User: How does this starting nanobody sit on its target, a TlpA family protein disulfide reductase from a Chitinophagaceae bacterium?

Target: MGNPVSLADFKGKYVLLDFWASWCVPCRAENPNIVKAFRTYKDKGFTVLGVALERPDDKQLWMDAIHKDQLTWTQVSDFKFWNNDVAKLYGIAAVPQNFLIDPNGKIIEKNIKGEELEKMLTELFVN

Nanobody: QVQLVESGGGLVQAGGSLRLSCAASGFTVSGYRMYWYRQAPGKEREWVAAISIDGGSTRYADSVKGRFTISRDNAKNTVYLQMNSLKPEDTAVYYCNVLDSYRSTPSSEYWGQGTQVTVSA

The two are predicted to dock like this:
């Protein structure tokens, strides 16, 4: 079954399309940076879409990770692990990976993290 | 090289207990999500239990909840499955499984060879 949420749902906003997993240590380490960015810019035309590469058996631990890491934006998983339909569409062969998508749906940055993420969003939304 | 070696299986009467061990080498268990699965003859492999990367969360299949406990001993680099109140339905080969939480690629899944648990009525 396909993903119930599509990028068309986010037209008019900058979207960080975030491929991660609750079992992925470097993903979890980056989550606080994404939380800060979301809280800072969510009212200025920025949002995040989390796509998690989880096994069916990970559902409870995935939900635990969302809660623990305070990932309060839209989160989806089809529970197909590396066969995740969205991950295949975007050619994802490792996590974490992300794409910054502009309001017209164009990918304008890839794999921005930590300070780079903060600098990019500051440039986009401040001044 | 990642290896997982299960032990502690055997024959036990219904109502009894067993403790399975999964000795790991090639990585440190404290940094990884670890799982137990089982497979009875003629059936598909099914999930039994999982322990989170930081060890703070454990999750269980409904069929074993309240009877089985997953744990780990970081000093021995070993994951355990304590199985209490065993039933004939628990008869299966039990497998340990790990996902490489740091490489995070499709080739990052490892399985042990399994240990047989037989529960007699």
């Amino acid at each position: 079954m396909g993903n119930p949420v599509s990028l068309a749902d986010f037209k008019g906003k900058y979207v960080l399309l975030d491929f991660w997993a609750s079992w992925c240590v470097p993903c979890r380490a980056e989550n606080p940076n994404i939380v800060k960015a979301f809280r800072t810019y969510k009212d200025k035309g920025f949002t995040v879409l989390g796509v998690a590469l989880e096994r069916p058996d990970d559902k409870q631990l995935w939900m635990d990770a969302i809660h623990k890491d305070q990932l309060t934006w839209t989160q989806v998983s089809d529970f197909k692990f590396w066969n995740n339909d969205v991950a295949k569409l975007y050619g994802i062969a490792a996590v974490p990976q992300n794409f910054l998508i502009d309001p017209n749906g164009k990918i304008i940055e890839k794999n921005i993290k930590g300070e780079e993420l903060e600098k990019m969003l500051t440039e986009l939304f401040v001044n | 090289q990642v290896q997982l070696v299960e032990s502690g299986g055997g024959l036990v009467q219904a109502g009894g207990s067993l403790r399975l061990s999964c000795a790991a080498s090639g990585f440190t268990v404290s940094g990884y999500r670890m799982y137990w699965y089982r497979q009875a003859p003629g059936k598909e492999r099914e999930w039994v239990a999982a322990i989170s990367i930081d060890g703070g969360s454990t999750r269980y299949a409904d069929s074993v909840k309240g009877r089985f406990t997953i744990s780990r001993d970081n000093a021995k680099n070993t994951v355990y499955l304590q199985m209490n109140s065993l039933k004939p339905e628990d008869t299966a080969v039990y497998y340990c499984n790990v996902l490489d939480s740091y490489r995070s690629t499709p080739s990052s899944e490892y399985w042990g060879q399994g240990t047989q648990v037989t529960v007699s009525a």

Model: All structures and outcomes here are computed, with no experimental check. Numbering is sequential along each chain, not by an antibody scheme.

The binder's CDR3 lies along target W23, V25, F81, W82 and V95, with S101 and S104 making backbone hydrogen bonds. Binder R33, Y35, Y37, N97 and E109 meet a charged patch that includes target R55, D57 and D58, while CDR2 reaches target D64 and K68. Each mutant is compared with the template, the best design so far.

User: Binder S52 grazes target L61, and S104 rests on target W23 and V95, bonding to the latter's backbone. Evaluate S52G+S104A: better binder, worse binder, or equivalent?

Model: A better binder, by prediction, and the new template. G52 makes no lasting contact. A104 keeps the backbone bond and rests on target W23 and C24. A methyl group may suit this nonpolar spot better than a hydroxyl, though neither replacement is tested alone.

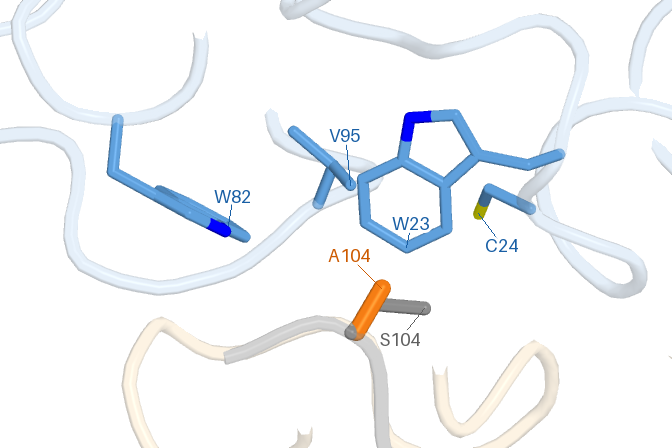
S104A beside target W23, C24, W82 and V95, with the old side chain gray, the new one orange and target residues blue. In every panel, a dashed line is a polar contact in that particular model; the text counts only contacts that most of the models share.

User: Binder Y35 lies against target R55 and D58, hydrogen-bonding to D58, and Y102 touches target V25. If we swap in Y35R+Y102W, does the binder hold on any differently?

Model: Yes, it is predicted to lose hold badly, and no reliable pose emerges. Arginine at 35 would put a positive charge beside target R55, a plausible cause, but the bulkier W102 could contribute.

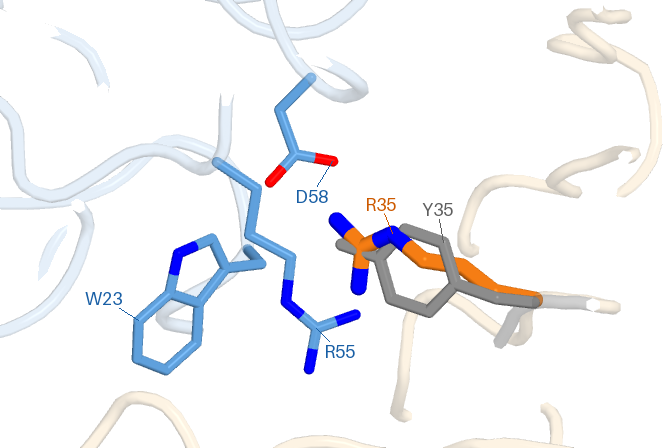
Y35R laid onto the template's pose, with target W23, R55 and D58.

User: Neither M34 nor S107 of the binder consistently touches the target. Does M34S+S107D strengthen its hold?

Model: Yes, predicted binding strengthens, and this becomes the template. The new residues also stay off the target. Binder I53 gains contact with target R28, while binder D54 loses its salt bridge there. These shifts don't explain the gain, which may come indirectly through loop shape.

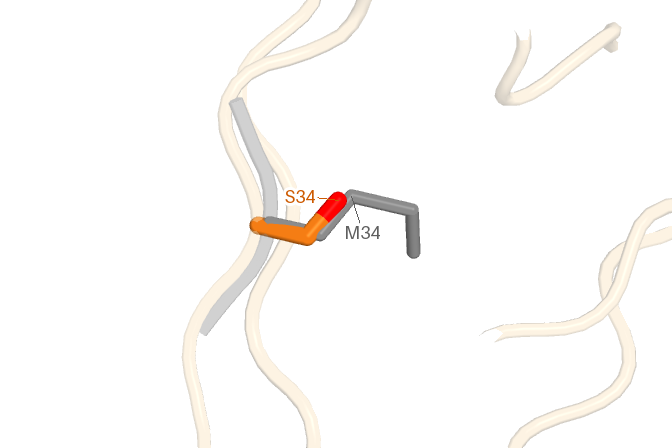
M34S, with no target residue near enough to draw.

User: Binder S57 brushes target L61 and D64, and S101 hydrogen-bonds to the backbone of target W23 and V25. Does S57A+S101V leave binding intact?

Model: No, it impairs predicted binding. A57 loses touch with the target. V101 nestles against target W23 and V25 and keeps the backbone bond to V25, but the bond to W23 disappears. The serine hydroxyl may be worth more than added nonpolar contact.

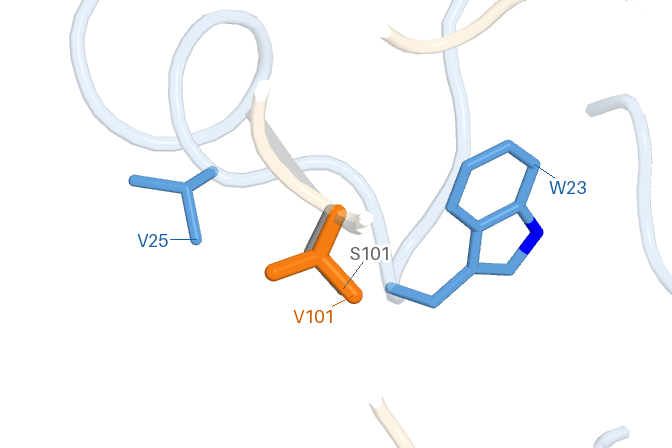
S101V with target W23 and V25.

User: Binder Y35 sits against target R55 and D58, and S101 bonds to target W23 and V25. What's Y35R+S101F likely to do to binding?

Model: Likely diminish it greatly, with no dependable pose. Y35R has now given this result with different partners, which casts suspicion on it. Yet phenylalanine also removes the hydroxyl at 101 and may crowd the target's backbone.

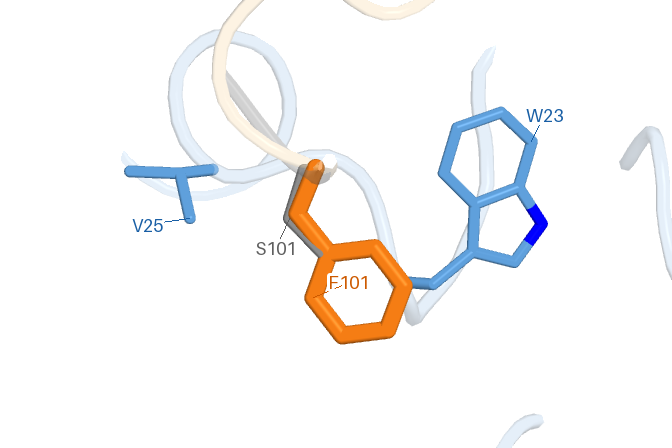
S101F with target W23 and V25.

User: Binder R59 touches target Q60 and L61 and forms a salt bridge with D64. Binder L99 sits among target W23, R55 and F81. Evaluate R59F+L99Y: better, worse, or equivalent?

Model: A worse binder, as modelled. F59 lies against target Q60, L61 and D64 but cannot form the salt bridge. Y99 keeps target W23 and F81 and gains a hydrogen bond to W82, but leaves R55. Either the lost charge or the larger ring at 99 could be responsible.

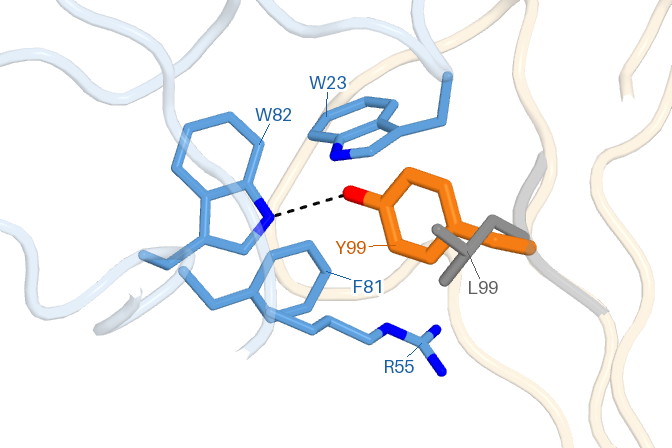
L99Y with target W23, R55, F81 and W82.

User: Binder G55 has no regular contact, and T105 rests on target A94. If we swap in G55D+T105S, does the hold change?

Model: Not really; the prediction is about the same, and the template stays. D55 remains off the target, and S105 only skims target W82, A93 and A94. Losing threonine's methyl seems to loosen that contact at little cost here.

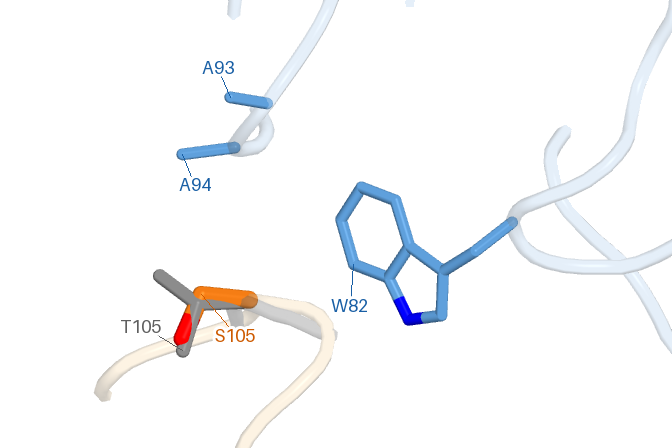
T105S with target W82, A93 and A94.

User: Binder R33 forms a salt bridge with target D58, hydrogen-bonds to S22, and touches W23 and L61. Binder D54 pairs with target K68. Does R33K+D54E strengthen the hold?

Model: No, predicted binding gets far weaker, although both charges are conserved. K33 keeps only target W23 and sits near the like-charged target R28. Binder E54 loses its partner, and binder Y35 loses target D58. Charge alone seems insufficient, and arginine's reach and flat, hydrogen-bonding tip may matter.

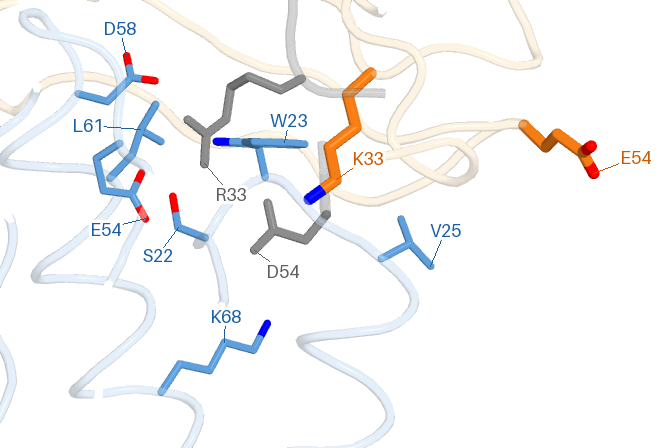
R33K+D54E with target S22, W23, V25, E54, D58, L61 and K68.

User: Binder G31 just reaches target V25. Binder A104 fits against target W23, C24 and V95, with a backbone bond to V95. Does G31I+A104D leave binding intact?

Model: No, binding is predicted to suffer. I31 finds no stable contact, and D104 trades all of alanine's contacts, including the backbone bond, for target A94. A carboxylate probably fits poorly in this small nonpolar niche, which accommodates both serine and alanine.

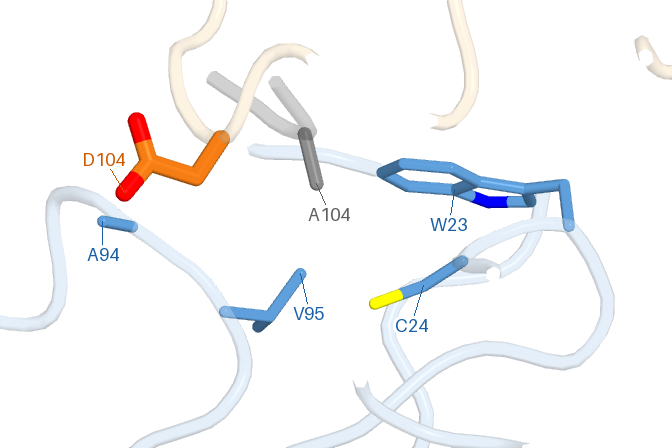
A104D with target W23, C24, A94 and V95.

User: Binder V29 stays clear of the target, and E109 forms a salt bridge with target R55. What's V29I+E109V likely to do to binding?

Model: Likely enhance it, making this the template. I29 also stays clear, while V109 gives up the salt bridge and leans on target F81. Exposed salt bridges often contribute little, so covering an aromatic ring may be the better trade, though I29 could help internally. Binder R33 and I53 also lose contact with target W23.

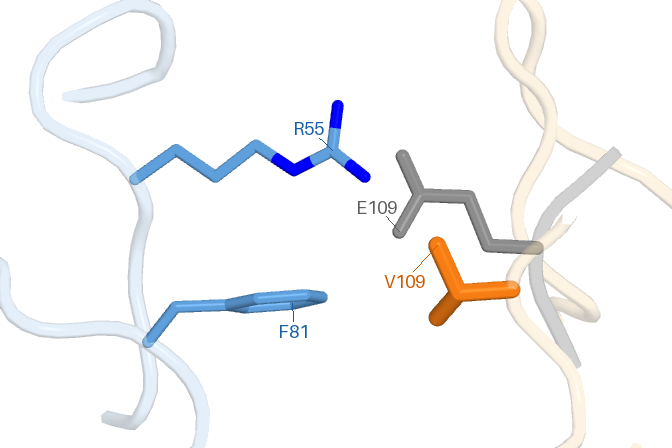
E109V with target R55 and F81.

User: In this template, binder G55 is still free of contacts and T105 still rests on target A94. Evaluate G55D+T105S here: better, worse, or equivalent?

Model: Predicted to be worse. D55 grazes target K68, and S105 again only skims target W82, A93 and A94. The contacts don't explain why the same pair was neutral earlier, so its effect seems to depend on the background.

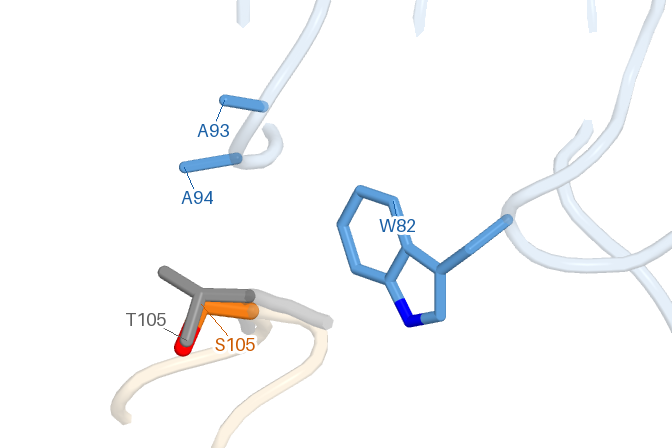
T105S with target W82, A93 and A94.

User: Binder I53 brushes target V25, and N97 hydrogen-bonds to target R55. If we swap in I53L+N97R, does the binder hold on differently?

Model: Yes, its predicted hold is far weaker. L53 reaches target W23, but R97 presses against target R55, positive against positive, and binder Y35 loses contact with R55. Repulsion in place of a hydrogen bond is the likeliest explanation.

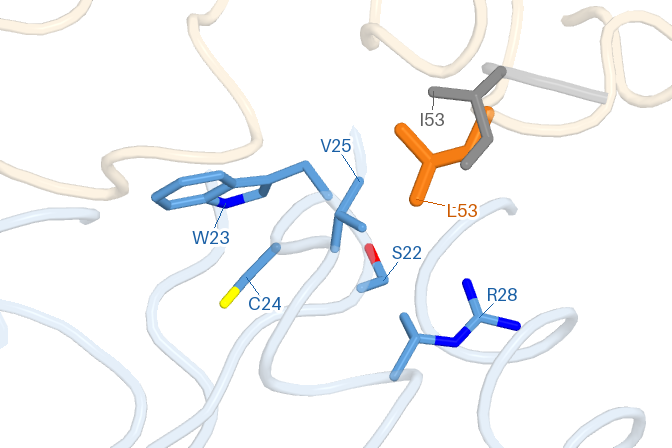
I53L, with the template laid onto the new pose, beside target S22, W23, C24, V25 and R28.

User: Binder R33 pairs with target D58 and touches L61, and V109 leans on target F81. Does R33H+V109E strengthen the hold?

Model: No, modelled binding gets much weaker. H33 touches only target W23. E109 regains its salt bridge to target R55, and binder R59 picks up target D58 and L61. Earlier templates tolerated E109, so the shorter, mostly neutral histidine is the stronger suspect.

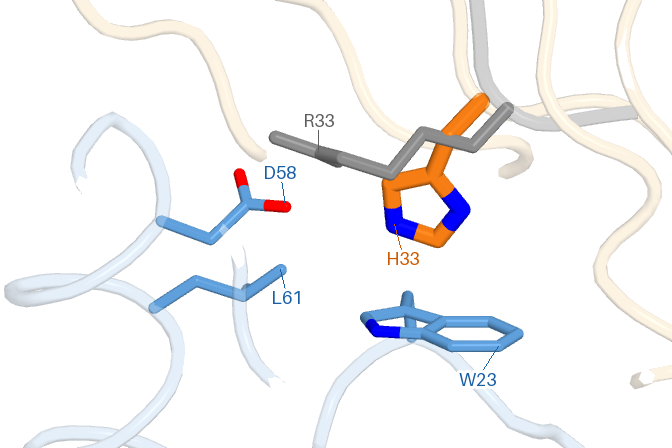
R33H with target W23, D58 and L61.

User: Binder Y102 lies on target V25, and P106 on target W82. Does Y102V+P106E leave binding intact?

Model: Yes, predicted binding is essentially untouched, and the template stays. V102 only grazes target V25 and P26. E106 keeps target W82 and adds a salt bridge to K88, plus contact and a backbone bond with A93. Gains at 106 may offset losses at 102, or neither may matter much.

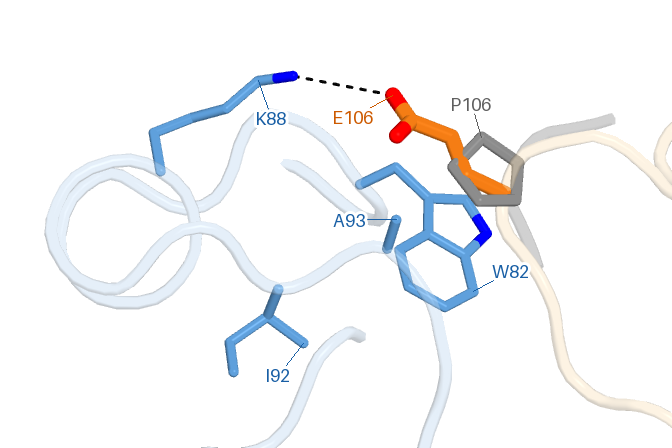
P106E with target W82, K88, I92 and A93.

User: Binder S34 and D107 have no lasting target contacts. What's S34M+D107S likely to do to binding?

Model: Likely diminish it sharply, leaving no trustworthy pose. This reverses the earlier M34S+S107D and supports that pair's value. Contacts offer no explanation. Position 34 usually faces a nanobody's core, so an effect on loop placement is plausible, but 107 could matter as well.

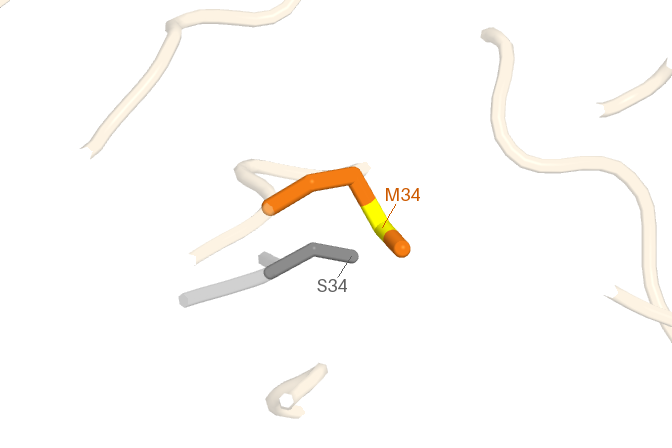
S34M, with no target residue within drawing range.

User: Binder R33 engages target D58 and L61, and S101 bonds to the backbone of target W23 and V25. Evaluate R33G+S101H: better, worse, or equivalent?

Model: A far worse binder by prediction, with no settled pose. Glycine cannot make the salt bridge, and histidine puts a ring where the small hydroxyl fitted. Every mutant changing either position has fared worse, though always with a second replacement present.

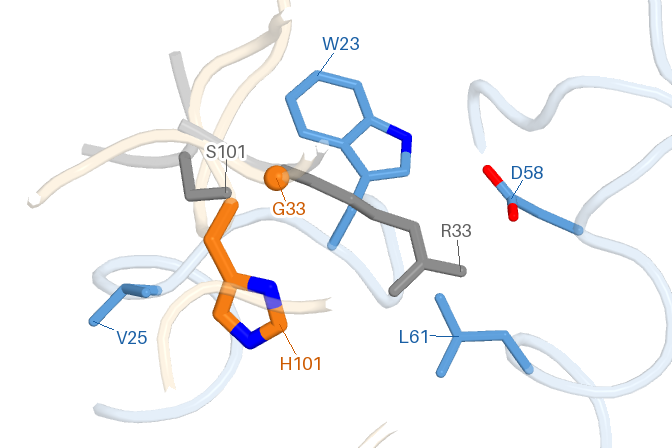
R33G+S101H laid onto the template's pose, with target W23, V25, D58 and L61.

User: Which design is best overall?

Model: The one carrying V29I+M34S+S52G+S104A+S107D+E109V. It is predicted to bind far better than the start, with a confidently modelled interface.

Final sequence: QVQLVESGGGLVQAGGSLRLSCAASGFTISGYRSYWYRQAPGKEREWVAAIGIDGGSTRYADSVKGRFTISRDNAKNTVYLQMNSLKPEDTAVYYCNVLDSYRATPDSVYWGQGTQVTVSA

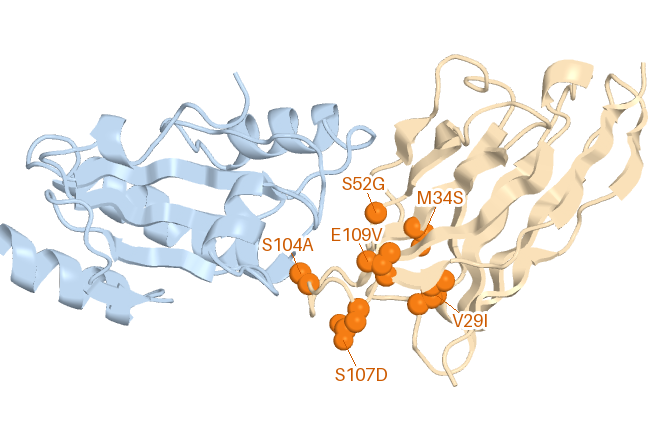
The final complex, with the target pale blue, the binder pale orange and side chains that differ from the start as orange spheres.

User: What does this target want from a binder?

Model: Replacements came in pairs, so individual preferences are inferences. At the charged patch, the predictions favor binder R33 for target D58, Y35 across target R55 and D58, and a neutral hydrogen-bonding N97 facing target R55. Framework Y37 and W47, never varied, cover target D57.

Along CDR3, they favor leucine at 99 against target W23 and F81, serine at 101 for the target's backbone, alanine at 104 beside target W23, C24 and V95, threonine at 105 on target A94, and valine at 109 on target F81. Positions 102 and 106 appear more flexible. Binder S34 and D107 are favored together despite lying off the interface.

The predictions argue against positive charge at 35 or 97 beside target R55, larger side chains at 101, a carboxylate at 104, and replacing R33, even with lysine.